The binder, a 73-residue minibinder, covers a helical stretch of its target along with neighbouring strands and loops. That target is an Ig-like domain repeat protein from Actinomycetes, possibly just one domain of it.

Target sequence: MHTWHVWRPLLNFYLRNVAFRTTTTELDLDTTQAGSSHMVRVTATATVDTVNTSVAAPSGTVEFYAGETYLESAKVRNGVATLRKAVDGALLDEPVVAQYKGDELFNESHSTPAS

Starting binder: DKDLDLLQKVLLDLSDKDEEPSDSEMKSIYNELMSIISNYKRKNPHEKSPVIKDTVDEIESVIKFLFSLFFNQ

Predicted structure:
């Protein structure tokens, strides 16, 4: 038997630590030639969506990787983080992944690879 | 999503009650929660994100489990 003084904290723990924290991250990748034949201008746009829409928008940081190579981080503003950077085109032989690092309210997630 | 926001609100309001609701009130709240989830699923029959779909299914399962604990002795 569960009393209210046990049941209520179980619900509260679930709501605070588990439920409604899930995010997804989608990556849109655009590349153009930069200056030289070896350089590529990358515009990577990560969109972070949440299960819940009535609380604060997701905040924090997205890290961008080409394969295992760290490219840069960008802040999430209104659910979006954007990287604009010229990189060696050889780095883009590997797919690009965006990794949302989470915040106090929301869990981390990562995109599928893009190229 | 408005349905998922409402789901969270109903659950938060329940978690804030100092006094135990009656069995009748809890049954009414349970039916409301299931209706909200049903409405969400009807409006989103082909949820694009498997992660979001799995999350909603998990929340539904946890609600059913917690309410079964409340009603069963």
């Amino acid at each position: 038997m569960h009393t209210w003084h046990v049941w209520r904290p179980l619900l509260n723990f679930y709501l605070r630590n588990v439920a409604f924290r899930t995010t997804t991250t989608e990556l849109d990748l655009d590349t153009t030639q930069a200056g030289s034949s070896h350089m590529v201008r990358v515009t990577a746009t990560a969109t972070v969506d949440t299960v819940n829409t009535s609380v604060a928008a997701p905040s924090g940081t997205v890290e961008f990787y080409a394969g295992e190579t760290y490219l840069e981080s960008a802040k999430v503003r209104n659910g979006v983080a954007t990287l604009r950077k010229a990189v060696d085109g050889a780095l883009l032989d590997e797919p690009v992944v965006a990794q949302y690092k989470g915040d106090e309210l929301f869990n981390e997630s990562h995109s599928t690879p893009a190229s | 999503d408005k349905d998922l926001d409402l789901l969270q609100k109903v659950l938060l309001d329940l978690s804030d009650k100092d006094e135990e609701p009656s069995d009748s009130e809890m049954k009414s709240i349970y039916n409301e929660l299931m209706s909200i989830i049903s409405n969400y699923k009807r409006k989103n029959p082909h949820e694009k994100s498997p992660v979001i779909k799995d999350t909603v299914d998990e929340i539904e399962s946890v609600i059913k489990f917690l309410f079964s604990l409340f009603f069963n002795q």

Every structure here is a prediction, and every binding outcome is inferred from those predictions without measurement. Mutations always belong to the binder, and each mutant is built on the running best, initially the starting design.

Q: In helix 1, binder Q8 touches target F20 and hydrogen-bonds to N52, while binder L14 lies against target W4, W7 and L11. Binder P50 has no lasting contact. Is Q8K+L14F+P50K predicted to bind more tightly than the running best?

A: No, far less tightly. The binder shifts, K8 trades target N52 for F106 and N107, and F14 loses target W7. The larger side chains may not fit the original seating.

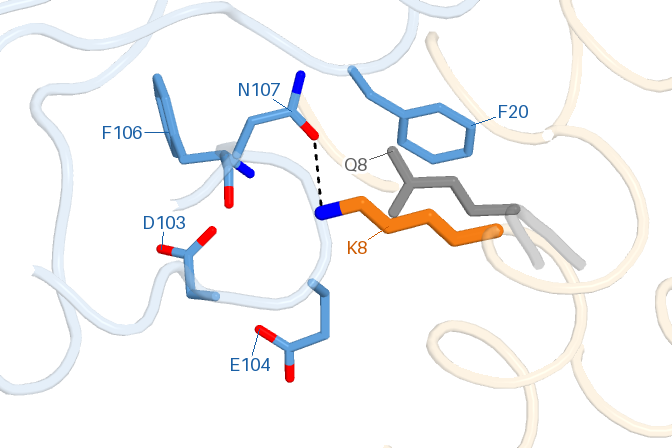
Q8K near target F20, F106 and N107, with the old binder overlaid on the new pose (old side chain gray, new orange, target blue). Only one of the repeated predictions is pictured each time, with dashes for its possible hydrogen bonds; the text goes by what most predictions agree on, which may be fewer bonds.

Q: Say we engineer Q8A+E20D+V51I. Binder Q8 meets target F20 and N52, loop residue E20 rests on target W4, and V51 in helix 3 grazes target T22 and T23. Predicted gain, loss, or no real change?

A: Gain, and this becomes the running best. A8 touches both partners without the hydrogen bond, and the other two contacts persist. Binder L12 adds target R16 and F20, and binder S15 bonds to target N12. Alanine may let helix 1 settle better, though the three mutations share the credit.

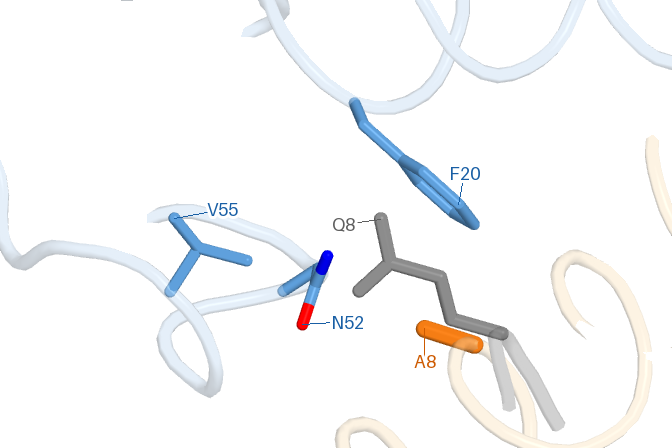
Q8A beside target F20 and N52.

Q: Binder L11 touches target L15. In helix 3, E58 hydrogen-bonds to target Y14 and F65 lies on target W7. Does L11Y+E58Y+F65I undermine predicted binding?

A: Yes, severely. No reliable pose emerges, so any reason is tentative, but two new tyrosines may crowd the target helix.

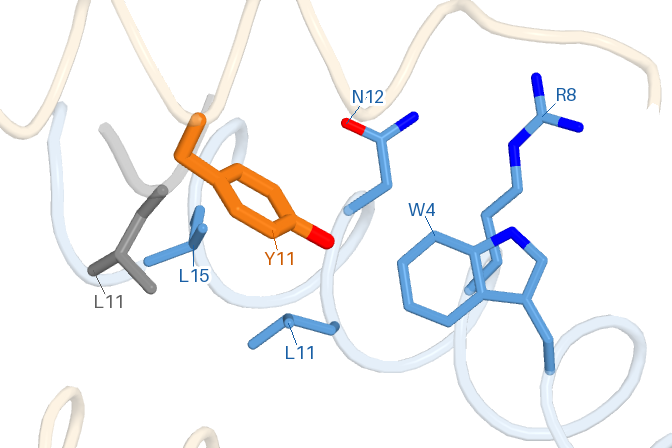
L11Y near target L11, N12 and L15.

Q: Binder L4 touches target V51, binder L11 meets target L15, and I52 in helix 3 spans target T24, T50 and V51. Under L4A+L11Q+I52V, is predicted binding increased, decreased, or unchanged?

A: Greatly decreased. The binder moves: A4 loses contact, Q11 turns to target R16, and V52 meets target T24 and E26. Removing so much hydrophobic surface probably loosens the fit.

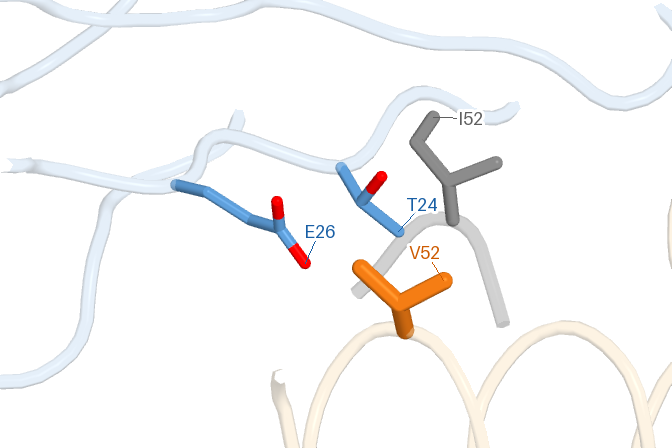
I52V by target T24 and E26, with the old binder overlaid on the new pose.

Q: Binder A8 sits against target F20 and N52, L12 covers target L15, R16 and F20, and I51 brushes target T22 and T23. Does modelled binding survive A8K+L12I+I51L intact?

A: No, it weakens sharply, with no dependable placement. Both mutants carrying K8 fare badly, suggesting that a long, charged side chain is unwelcome beside target F20.

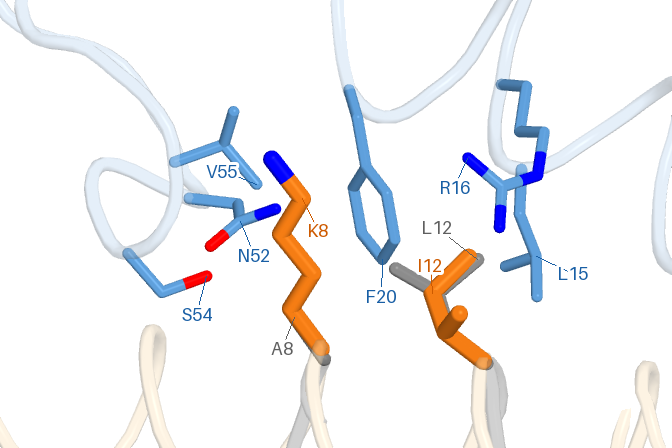
L12I and A8K near target L15, F20 and N52, overlaid on the earlier design's pose.

Q: Binder L12 covers target L15, R16 and F20, the backbone of loop residue K17 bonds to target R8, and F70 has no stable partner. Should we expect L12F+K17F+F70L to bind more tightly?

A: No, much less tightly. The complex cannot be modelled with confidence. A rigid ring may be too bulky at position 12, although the other mutations could be responsible.

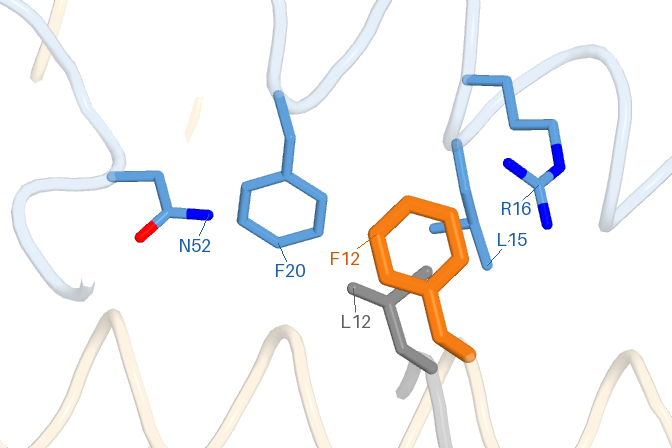
L12F among target L15, R16 and F20.

Q: Binder L14 touches target W4, I52 spans target T24, T50 and V51, and F65 lies on target W7. Say we introduce L14Y+I52R+F65L: does the prediction show gain, loss, or no real change?

A: A large loss. R52 forms a salt bridge with target D49 and bonds to the T50 backbone, but Y14 only skims W4 and L65 leaves W7. The new polar contacts apparently cannot repay the lost packing on these tryptophans.

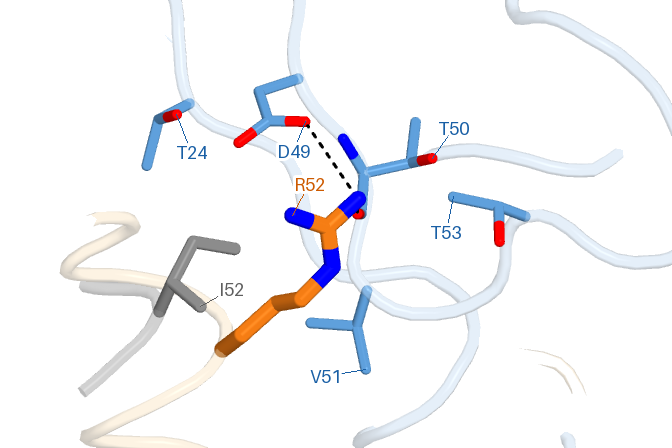
I52R near target D49, T50 and V51.

Q: Along helix 3, I52 meets target T24, T50 and V51, T55 meets target A19 and V51, and I59 meets target A19. Is I52Y+T55I+I59Y expected to undermine the running best?

A: Yes, heavily. Y59 hydrogen-bonds to target N52 and the A19 backbone, but Y52 and I55 keep only V51, and binder L12 loses target L15 and R16. Added bulk here may disturb helix 1.

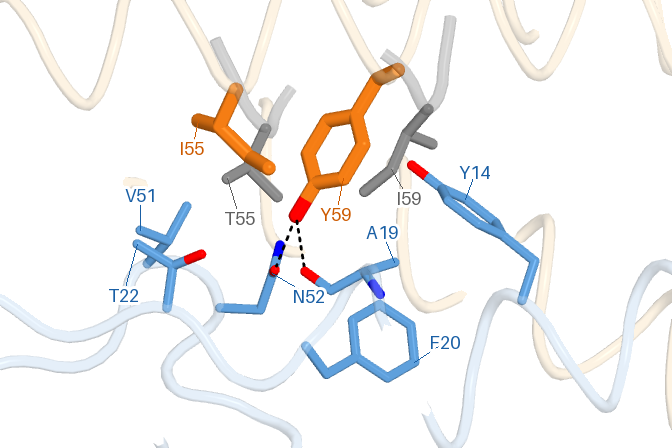
I59Y and T55I around target A19, V51 and N52.

Q: Binder S15 bonds to target R8 through its backbone and to N12, D16 bonds to target N12 and pairs with R16, and E58 bonds to target Y14. How would you classify predicted binding after S15Q+D16Y+E58M?

A: Strongly decreased, with no trustworthy pose. Tyrosine cannot replace aspartate's salt bridge, and glutamine may overreach where serine fits.

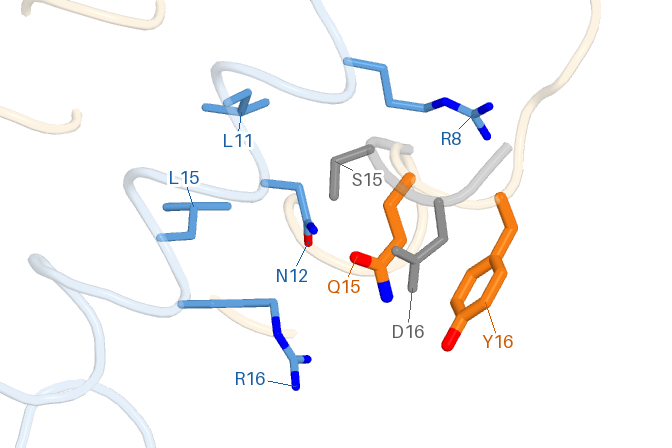
S15Q and D16Y facing target R8, N12 and R16.

Q: Binder L11 touches target L15, S15 contacts target R8, L11 and N12, and E58 bonds to target Y14. Does predicted binding come through L11V+S15Y+E58V intact?

A: No, it falls steeply. Both valines keep their partners, but Y15 lacks the hydrogen bond to N12, and binder L12 loses target L15 and F20. The tyrosine may prop the helices apart.

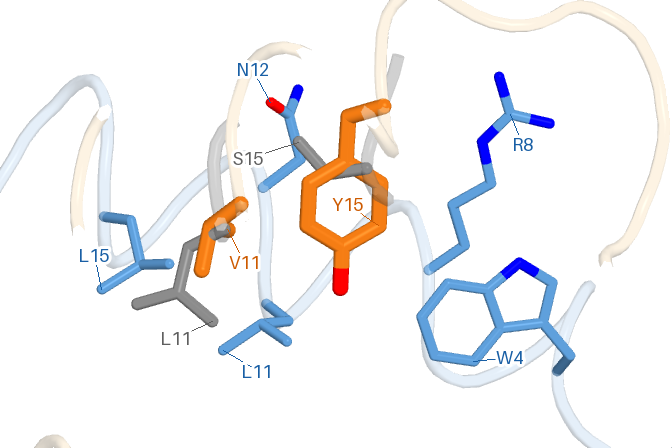
S15Y and L11V near target R8, N12 and L15, with the old binder overlaid on the new pose.

Q: Binder A8 touches target F20 and N52, L14 touches target W4, and loop residue K48 has no regular partner. Does A8V+L14V+K48R give a tighter predicted complex?

A: No, a far looser one. V8 keeps F20 but loses N52, V14 stays on W4, and R48 just reaches target E26. Even valine may be too large at position 8, where alanine has fared best.

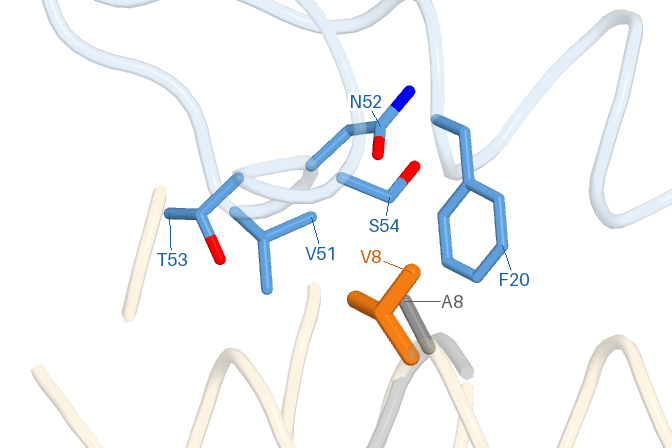
A8V beside target F20 and N52.

Q: Binder S15 contacts target R8, L11 and N12, loop residue D18 grazes target R8, and L66 in helix 3 lies on target W7 and L11. With S15D+D18E+L66F, would you predict gain, loss, or no real change?

A: A heavy loss. D15 pairs with R8 and F66 adds target L10, but E18 makes no lasting contact and binder D16 loses its bonds to target N12 and R16. The new salt bridge may come at the expense of that network.

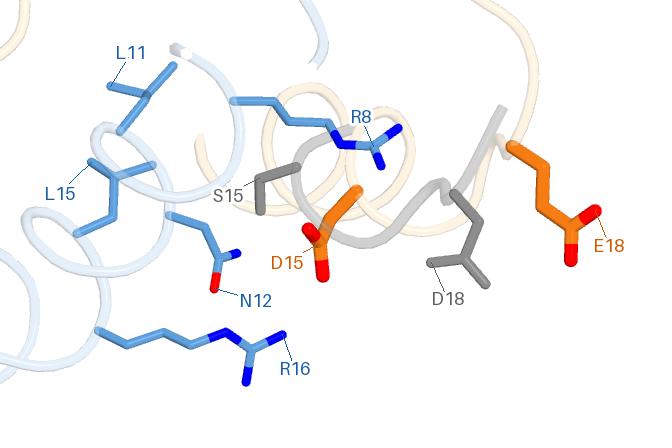
S15D and D18E near target R8, N12 and R16.

Q: Binder D3 has no consistent target contact, the K17 backbone bonds to target R8, and F65 rests on target W7. Does D3F+K17L+F65I undermine the modelled binding?

A: Yes, badly. L17 keeps the backbone bond and adds target W4, F3 finds no partner, and I65 leaves W7. As with L65, losing the aromatic contact is a plausible cost, though the contacts hardly explain so large a drop.

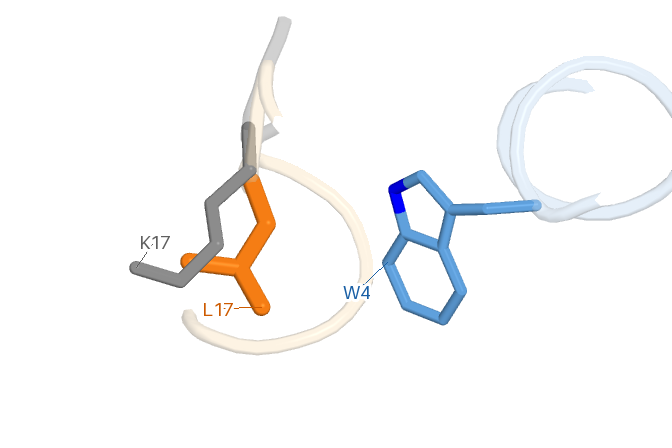
K17L beside target W4.

Q: Binder D5 hydrogen-bonds to target loop residues T53 and S54, L12 covers target L15, R16 and F20, and E58 bonds to target Y14. Does D5Q+L12I+E58F leave computed binding increased, decreased, or unchanged?

A: Sharply decreased, and the binder has no credible placement. Glutamine may be too long for the loop, or a ring at 58 may crowd Y14.

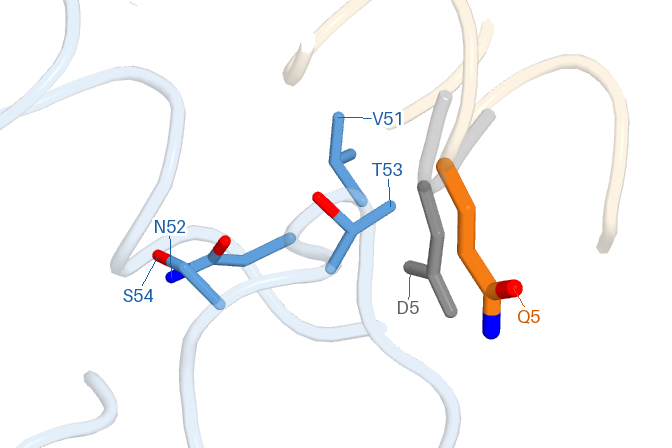
D5Q by target N52, T53 and S54.

Q: Binder L4 touches target V51, S15 contacts target R8, L11 and N12, and the K17 backbone bonds to target R8. Is binding predicted to survive L4M+S15R+K17L?

A: No, it weakens greatly. M4 keeps V51 and R15 still bonds to R8 and N12, but L17 loses contact and binder L12 leaves target L15 and R16. Every replacement of S15 has been larger and has accompanied a loss, suggesting limited room.

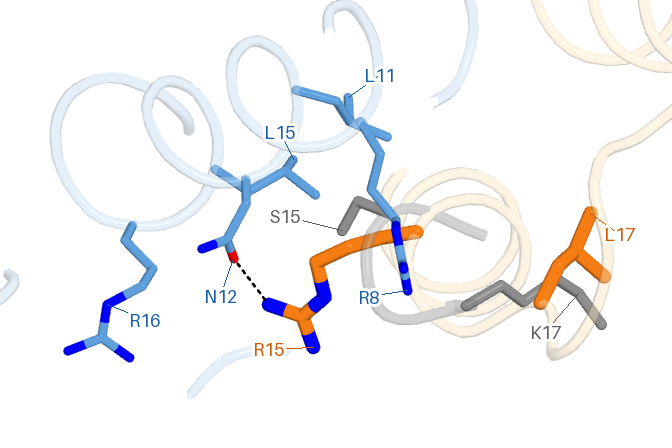
S15R and K17L near target R8, N12 and L15.

Q: Binder L12 covers target L15, R16 and F20, while loop residues D20 and P21 rest on target W4. Is L12I+D20E+P21L modelled to bind more tightly?

A: No, less tightly. I12 keeps all three partners, but E20 only brushes target H2 and W4, and binder L21 and M26 are both off W4. Proline may shape the loop around that ring.

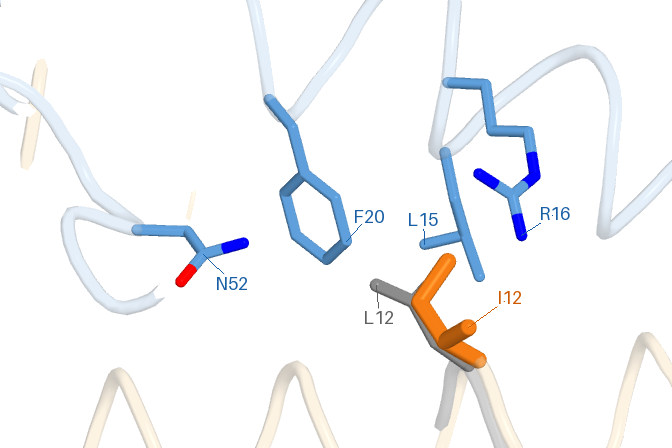
L12I against target L15, R16 and F20.

Q: Binder L4 touches target V51, D5 hydrogen-bonds to target T53 and S54, and E58 bonds to target Y14. Say we make L4R+D5S+E58L. Predicted gain, loss, or no real change?

A: Gain, and it becomes the running best. R4 forms a salt bridge with target D49 and bonds to the T50 backbone, S5 keeps a backbone bond to T53, and L58 lies against Y14. Charge pairing and leucine's fit on the ring could both help, but no mutant separates them.

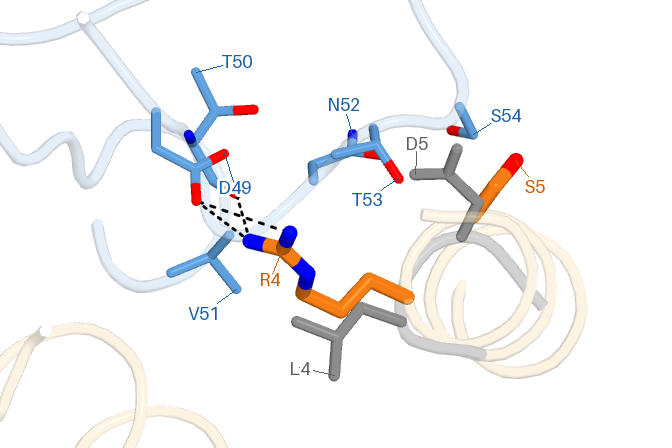
D5S and L4R along target D49, T50, T53 and S54.

The best design overall carries Q8A+E20D+V51I and L4R+D5S+E58L, and is predicted to bind far better than the start, with a confidently modelled interface.

Final binder: DKDRSLLAKVLLDLSDKDEDPSDSEMKSIYNELMSIISNYKRKNPHEKSPIIKDTVDLIESVIKFLFSLFFNQ

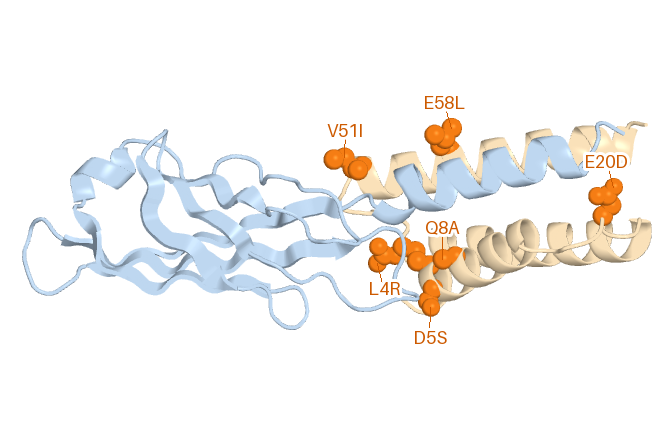
The final complex, with the target pale blue, the binder pale orange and the changed side chains as orange spheres.

Because mutations always come in threes, lessons about single positions remain inferences. In helix 1, the predictions favor small residues at binder positions 8 and 15, facing target F20 and N12, and leucines at 11, 12 and 14 against target L15, F20 and W4. They favor complementary charges too, with binder R4 at target D49 and binder D16 at target R16, plus a short polar residue at 5 beside target T53 and S54.

In the binder's loop, they favor keeping D20 and P21 on target W4. In helix 3, they favor I52 by target T24 and V51, L58 on target Y14, and F65 and L66 near target W7. They disfavor enlarging positions 8 and 15, adding aromatic bulk at 11, 12, 52 or 58, and giving up existing packing for a new salt bridge or hydrogen bond.